A tyrosine on one of the target's strands offers a binder both an aromatic ring to lean on and a hydroxyl to hydrogen-bond with, beside a largely hydrophobic surface of helix and sheet. The target is a DUF4276 family protein from Pseudomonadota, and the binder is a helical minibinder of 85 residues.

Target sequence: MIRLGISVEGATEREFVTRVLAPVLAQNQVFASPIDMRGRVSLERIDKELSKLMAMFDHVTTFYDFYGFHKRPPGDVYALEDAINGLVPEDKRHRFTPYVQQYEFEALVLAVPGHA

Starting binder sequence: NLFEEFLDENWEKMVKFLSSNLSEDLKEELEEFMKELLEEFEEFLEENPDLSPDVKEALLEEYYEMLDVFYPAVDILNRILKAIQ

Folding the sequences together gives this model.
């Protein structure tokens, strides 16, 4: 049994975690809770909250929008994930999986029936 | 709208598929599932003969845009599960 915190930016992402990711993860004994940052994130905001998240859960991952990232450092999506990973102390990184989704035309459609 | 009705009818099937087939081979299984779901969607459109060809084309485009959600879902799920093992 693994308690997983998934840091998200808003209600649409909470629905994605709750409706799509959580049912699948539960079948693998991973119990996901979406943690809403309530708005656009930045490295500063993530850094401020990340230690609390890491203390609350066995594992923490993120689900952030690349193009909506506030004060985004230069580089691609992988460079941003690396920057977020660098906020976690090296001895705790095995419990952290940064994920940034890339904002594209095709990715604008969330297939959440009647849940906007 | 008619596309939302289709999604409502098929949402549980899509989640069940993701739950049942999470593995390294999931991309190939997802492509086959999406092909089968496309066939169901085309039949759904044919059951609505009052739709103009332009409307049917627009609904099909919405369907393909919806499928783009599944690839990120597969990607993040695989990443999480590999990390946790």
């Amino acid at each position: 049994m693994i308690r997983l915190g998934i840091s998200v930016e808003g209600a649409t992402e909470r629905e994605f975690v709750t409706r799509v990711l959580a049912p699948v993860l539960a079948q693998n004994q991973v119990f996901a809770s979406p943690i809403d940052m309530r708005g656009r994130v930045s490295l500063e905001r993530i850094d401020k909250e990340l230690s609390k998240l890491m203390a609350m859960f066995d594992h923490v991952t993120t689900f952030y929008d690349f193009y909506g990232f506030h004060k985004r450092p230069p580089g691609d999506v992988y460079a941003l994930e690396d920057a977020i990973n660098g906020l976690v102390p090296e001895d705790k990184r095995h419990r952290f999986t940064p994920y940034v989704q890339q904002y594209e035309f095709e990715a604008l459609v969330l297939a959440v029936p009647g849940h906007a | 709208n008619l596309f939302e009705e289709f999604l409502d009818e098929n949402w549980e099937k899509m989640v069940k598929f993701l739950s049942s087939n999470l593995s390294e081979d999931l991309k190939e299984e997802l492509e086959e599932f999406m092909k089968e779901l496309l066939e169901e969607f085309e039949e759904f459109l044919e059951e609505n003969p009052d739709l103009s060809p332009d409307v049917k084309e627009a609904l099909l485009e919405e369907y393909y845009e919806m499928l783009d959600v599944f690839y990120p879902a597969v990607d993040i799920l695989n990443r999480i599960l590999k990390a946790i093992q």

That tyrosine is Tyr99, and the binder's third helix meets it with Asp75, Ile76 and Arg79. Along the same helix, Leu77, Ile80, Leu81 and Ile84 cover mostly nonpolar target side chains, while Trp11, Val15 and Leu18 of the first helix rest on the target helix running through Arg19 to Val24.

All complexes here are modeled, and the binding outcomes drawn from them are predictions, not measurements. Each trial makes one or more replacements in the best binder so far, called the reference.

## Trial 1: position 77

Leu77Phe makes the design less likely to bind, by the model, and is dropped. Binder Leu77 fits against target Leu21, Val24 and Leu25, whereas the variant cannot be placed reliably. A rigid aromatic ring may be too bulky for this aliphatic patch.

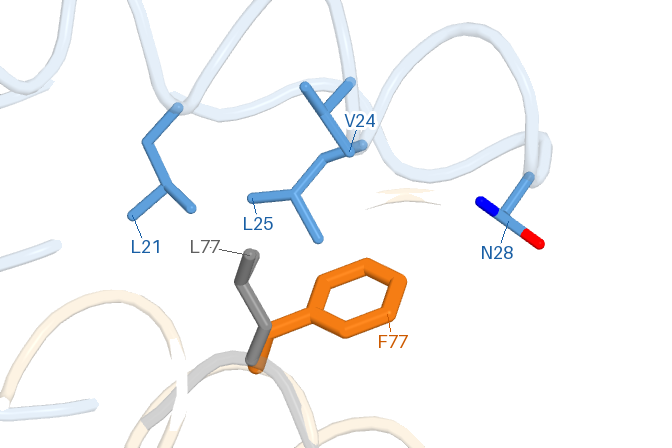
Leu77Phe, with the old side chain in gray, the new one in orange, and target Leu21, Val24, Leu25 and Asn28 in blue. In every panel, a dashed line is a polar contact in that particular model; only those that persist from model to model count as bonds in the text.

## Trial 2: positions 22, 65, 73 and 80

With Leu22Ala/Glu65Arg/Ala73Leu/Ile80Lys, predicted binding becomes far less likely, so the reference stands. No dependable pose emerges. Binder Ile80 had lain against target Leu4, Leu25 and Thr61, and burying a lysine charge there is a plausible cost. However, binder Ala73 and Glu65 also touched the target, at Phe16 and Phe105 respectively, so the blame may be shared.

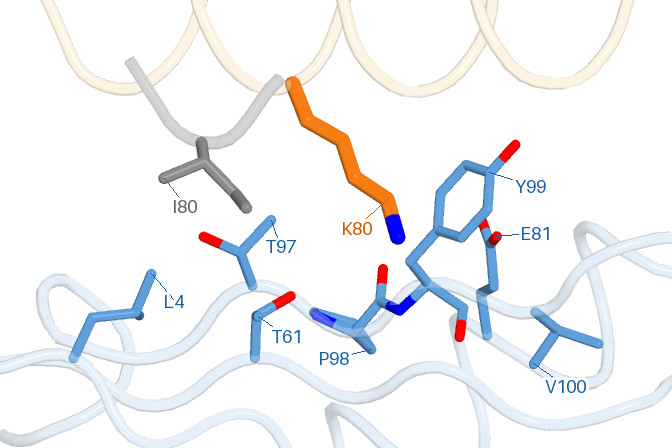
Ile80Lys, with the variant laid onto the reference pose, near target Leu4, Thr61, Thr97 and Tyr99.

## Trial 3: positions 48, 65, 68 and 83

Asn48His/Glu65Ser/Asp68Glu/Ala83Lys leaves the modeled chance of binding about the same and is not kept. Binder Lys83 reaches target His59 and His94 and hydrogen-bonds to the backbone of Arg93 and Phe96. Meanwhile, binder position 65 lets go of target Phe105, and the first helix loses packing against target Arg19 and Pro23. Gains and losses may cancel.

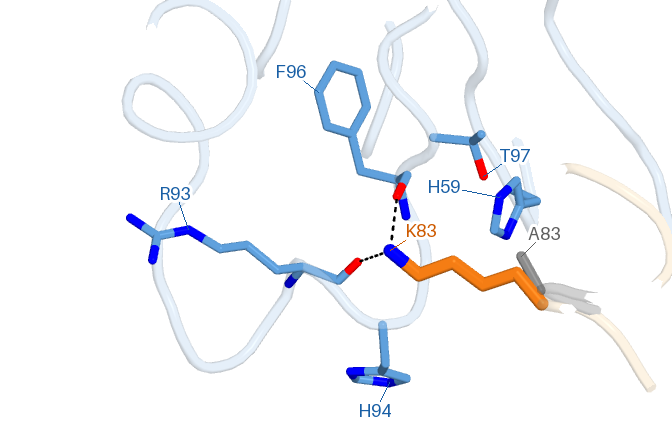
Ala83Lys beside target His59, Arg93, His94 and Phe96.

## Trial 4: positions 7, 65, 77 and 79

The model finds Leu7Phe/Glu65Met/Leu77Val/Arg79Asp about as likely to bind as the reference, which stays. Binder Asp79 lacks arginine's salt bridge to target Glu81 and its hydrogen bond to the Pro98 backbone, while binder Val77 still touches target Val24 and Leu25. The pose shifts, and binder Met65 and Asp68 pick up target Leu108, perhaps compensating.

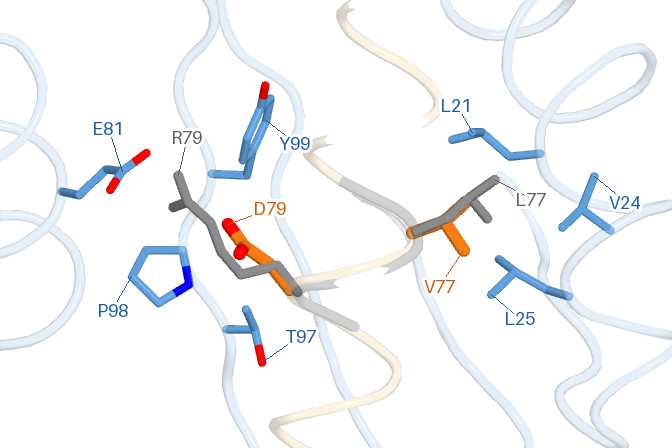
Leu77Val/Arg79Asp with target Leu21, Val24, Leu25, Glu81 and Tyr99.

## Trial 5: positions 61, 65, 73 and 81

Glu61Met/Glu65Tyr/Ala73Gly/Leu81Val is more likely to bind, by the model, and becomes the reference. The new residues at most graze the target, and binder Val81 gives up leucine's contacts with target Leu25 and Asn28. Yet the binder moves, bringing its Trp11 onto target Phe16 and its Met14 and Val15 onto target Val20. The benefit may lie in this reseating, though no single replacement can claim it.

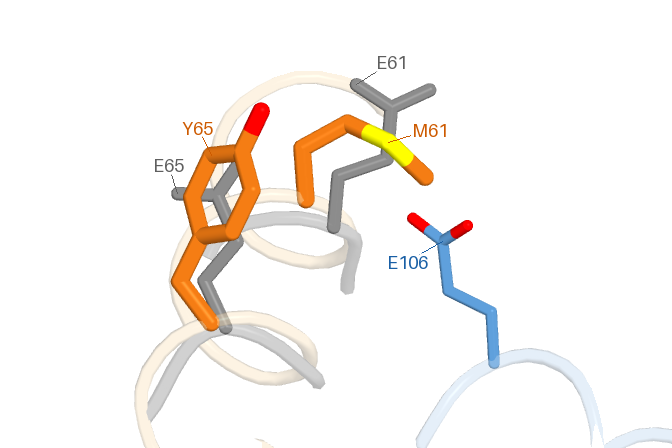
Glu61Met/Glu65Tyr near target Glu106, with the old binder laid onto the new pose.

## Trial 6: positions 42 and 71

Glu42Asn/Tyr71Phe is predicted to be far less likely to bind and is discarded. Binder Phe71 keeps the tyrosine's contacts with target Tyr103 and Leu108. Binder position 42 loses a faint touch on target His115, and binder Trp11 leaves target Phe16. These modest differences do not explain so large a decline.

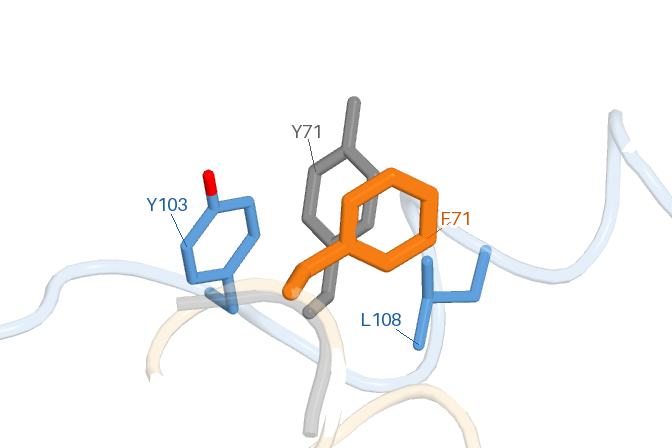
Tyr71Phe against target Tyr103 and Leu108.

## Trial 7: position 83

Ala83Lys, now on its own, lowers the predicted likelihood of binding, so alanine stays. Where alanine only brushed target His59 and Thr97, lysine lies against His59 and hydrogen-bonds to the Phe96 backbone. Further contacts appear elsewhere, but binder Ile80 loses target Thr61. The longer side chain may disturb the seating of its helix.

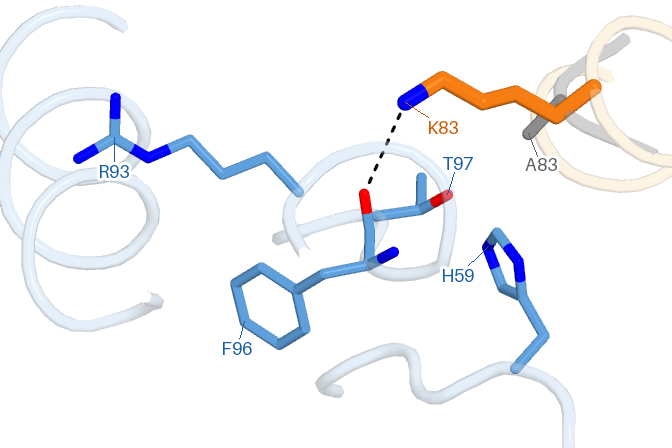
Ala83Lys with target His59, Arg93, Phe96 and Thr97.

## Trial 8: positions 42, 67, 68 and 72

For Glu42Tyr/Leu67Pro/Asp68Tyr/Pro72Asn, the model makes binding far less likely, and the reference holds. Binder Tyr68 and Asn72 form hydrogen bonds, including ones to target Asp65 and Tyr99 respectively. However, binder Leu67 and Asp68 had both held target Phe105, and their successors do not. That loss, or helix strain from a proline at 67, could outweigh the additions.

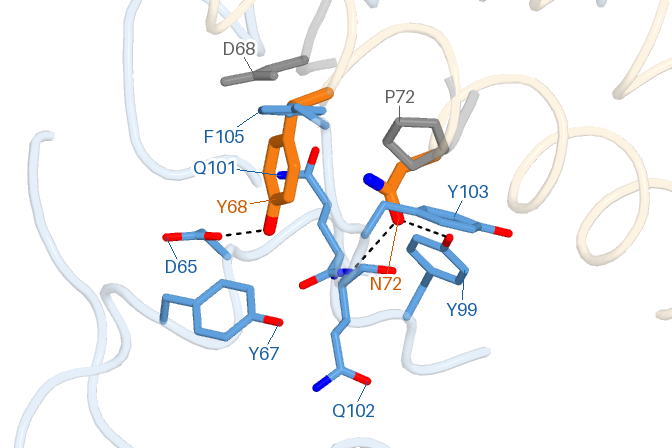
Asp68Tyr/Pro72Asn among target Asp65, Tyr99, Gln101, Tyr103 and Phe105.

## Trial 9: position 66

Met66Trp is less likely to bind, by the model, and is set aside. The methionine had no lasting target contact. The new tryptophan settles on target Phe16 as binder Trp11 loses it, an exchange of rings that does not by itself explain the decline.

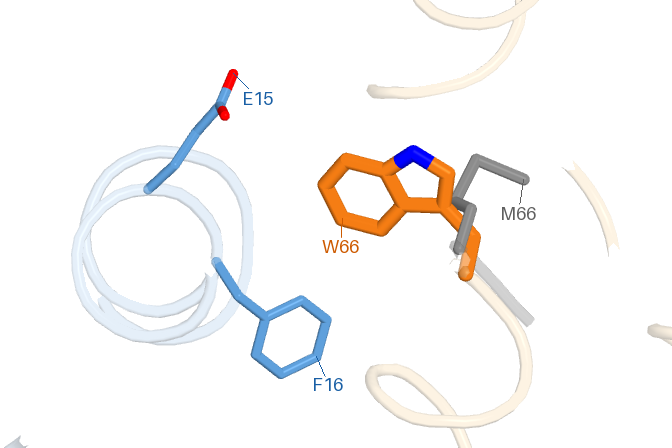
Met66Trp near target Glu15 and Phe16, with the old binder laid onto the new pose.

## Trial 10: position 11

Trp11Asn raises the modeled likelihood of binding and is carried forward. Tryptophan spread across target Glu15, Phe16, Arg19 and Val20, while asparagine touches only Val20. A small polar residue may suit this partly charged edge better, although the contacts alone do not account for the gain.

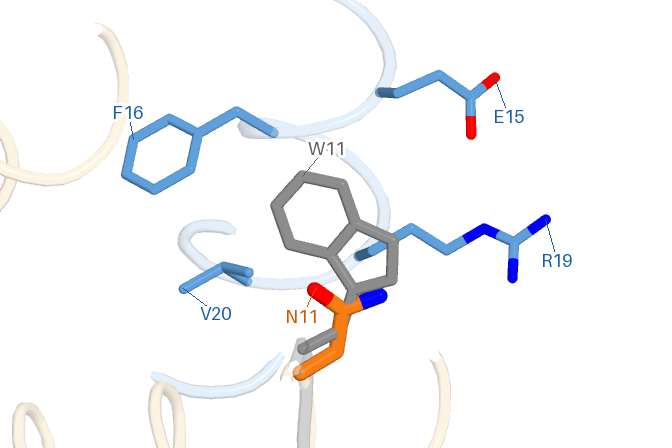
Trp11Asn beside target Glu15, Phe16, Arg19 and Val20.

## Trial 11: positions 18 and 83

Leu18Glu/Ala83Leu makes predicted binding far less likely, and neither replacement is kept. The variant's position on the target is uncertain. In the reference, binder Leu18 covers target Val24 and binder Ala83 now rests on target Thr97. Either a charge on the hydrophobic patch or added bulk against the strand could be responsible.

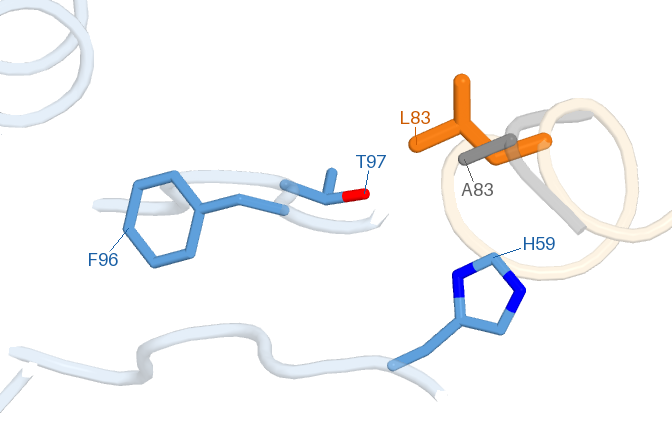
Ala83Leu near target His59, Phe96 and Thr97.

## Trial 12: position 83

With Ala83Met, the design is far less likely to bind, by the model, and the reference is unchanged. Methionine reaches beyond target Thr97 to His59, Arg95 and Phe96, but the pose shifts, and binder Asn11, Met14 and Val15 all lose target Val20. Bulk here appears to lever the first helix out of place.

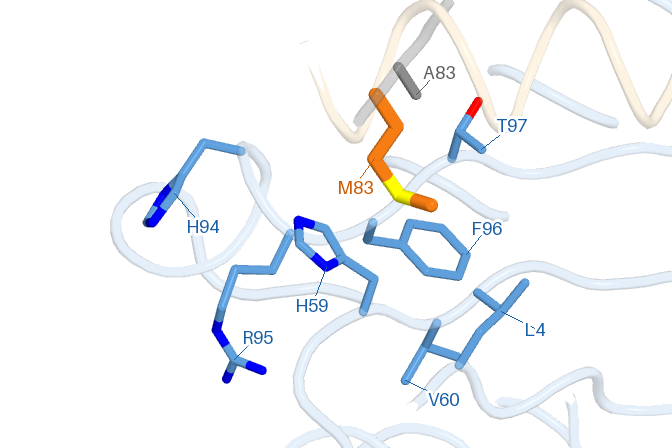
Ala83Met among target His59, Arg95, Phe96 and Thr97.

## Trial 13: positions 18 and 77

Leu18Gln/Leu77Met sharply reduces the predicted chance of binding and is dropped. Both binder leucines had touched target Val24, and without them the model finds no trustworthy arrangement. Polar glutamine and flexible methionine may cover this patch poorly, but their effects cannot be separated.

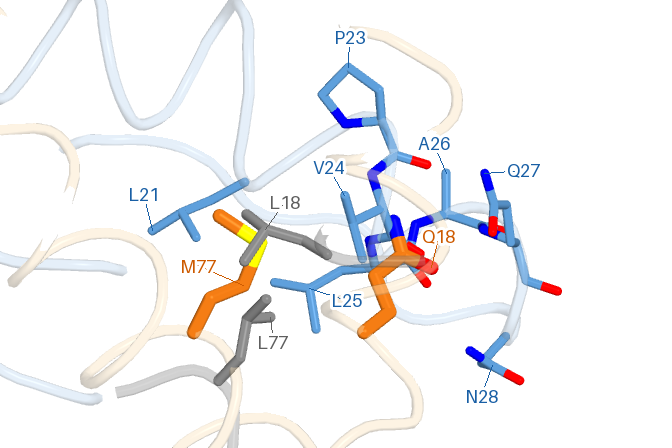
Leu18Gln/Leu77Met, with the variant laid onto the reference pose, near target Leu21, Val24 and Leu25.

## Trial 14: positions 22 and 81

Leu22Pro/Val81Leu is more likely to bind, by the model, and becomes the reference. The restored binder Leu81 regains target Leu25 and Asn28, which valine did not reach, although binder Leu77 loses target Leu21. The longer reach plausibly helps. Binder Pro22 makes no stable target contact but could contribute by stiffening its loop.

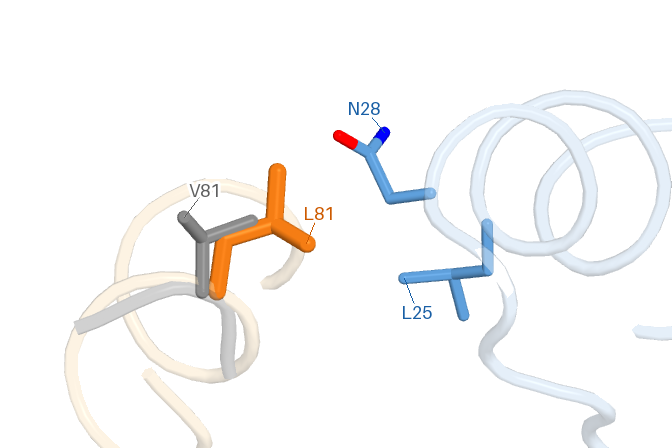
Val81Leu against target Leu25 and Asn28.

## Trial 15: position 72

Pro72Gly leaves predicted binding about equally likely, so proline remains. Its ring nestles among target Phe63, Tyr99, Gln101 and Tyr103, whereas glycine offers a backbone hydrogen bond to Tyr99. Elsewhere, binder Asp8 gains a salt bridge to target Arg19, and binder Ala83 loses target Thr97. The exchanges seem to balance.

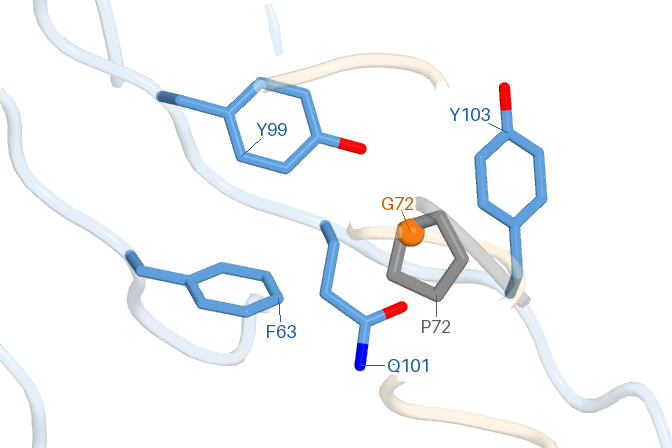
Pro72Gly among target Phe63, Tyr99, Gln101 and Tyr103.

## Trial 16: positions 38, 67, 69 and 76

The model rates Leu38Asn/Leu67Phe/Val69Phe/Ile76Phe far less likely to bind, and it is not adopted. The phenylalanines keep their predecessors' contacts, with binder Phe69 adding target Thr12 and binder Phe76 adding target Ile6. But binder Asn11, Tyr65 and Phe70 lose their respective interactions with target Val20, Glu13 and Phe16, suggesting an overfilled interface.

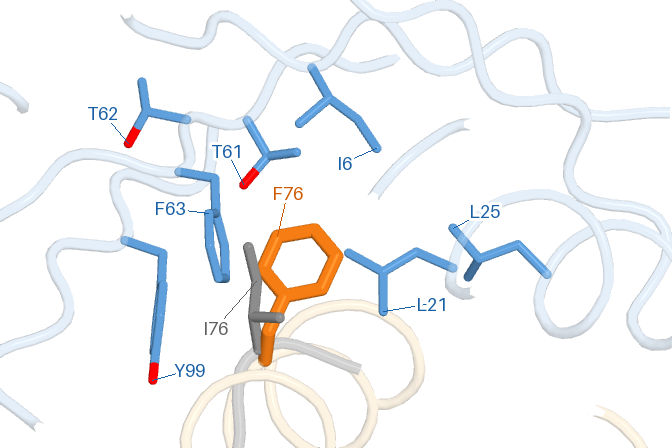
Ile76Phe with target Ile6, Leu21, Thr61, Phe63 and Tyr99.

## The resulting design

The best design comes from trial 14 and differs from the start by Trp11Asn/Leu22Pro/Glu61Met/Glu65Tyr/Ala73Gly. By the model, it is far more likely to bind than the starting binder, and its interface is predicted with confidence.

Final binder sequence: NLFEEFLDENNEKMVKFLSSNPSEDLKEELEEFMKELLEEFEEFLEENPDLSPDVKEALLMEYYYMLDVFYPGVDILNRILKAIQ

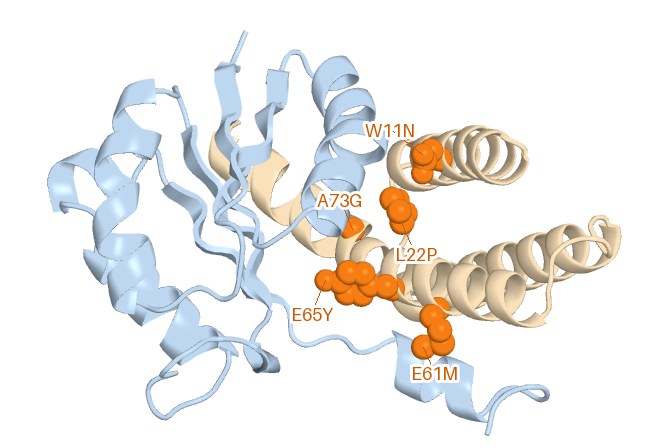
The whole final complex, with the target in pale blue, the binder in pale orange, and side chains that differ from the start as orange spheres.

## What this target wants

The predictions favor an aliphatic face on the binder's third helix. Ile76, Leu77, Ile80, Leu81 and Ile84 cover target Leu21, Val24 and Leu25 and the neighboring strands, while Met14, Val15 and Leu18 of the first helix close over target Val20 and Val24. At the edge, binder position 11 does better with asparagine than with tryptophan.

Around target Tyr99, binder Asp75 supplies a hydrogen bond, Pro72 adds packing, and Arg79 bridges to target Glu81, although the latter two were each replaced without a clear predicted cost. Binder Leu67 and Asp68 hold target Phe105, binder Val69 and Phe70 meet target Phe16, and binder Tyr65 hydrogen-bonds to target Glu13.

Single replacements argue for keeping binder position 83 small and for avoiding phenylalanine at 77 and tryptophan at 66. Combined replacements warn, less conclusively, against polar or charged residues at 18 and 80, proline at 67, and several added aromatic rings along the third helix. Overall, the predictions favor side chains that let both contacting helices sit on the target together, even when a larger residue would touch more of it.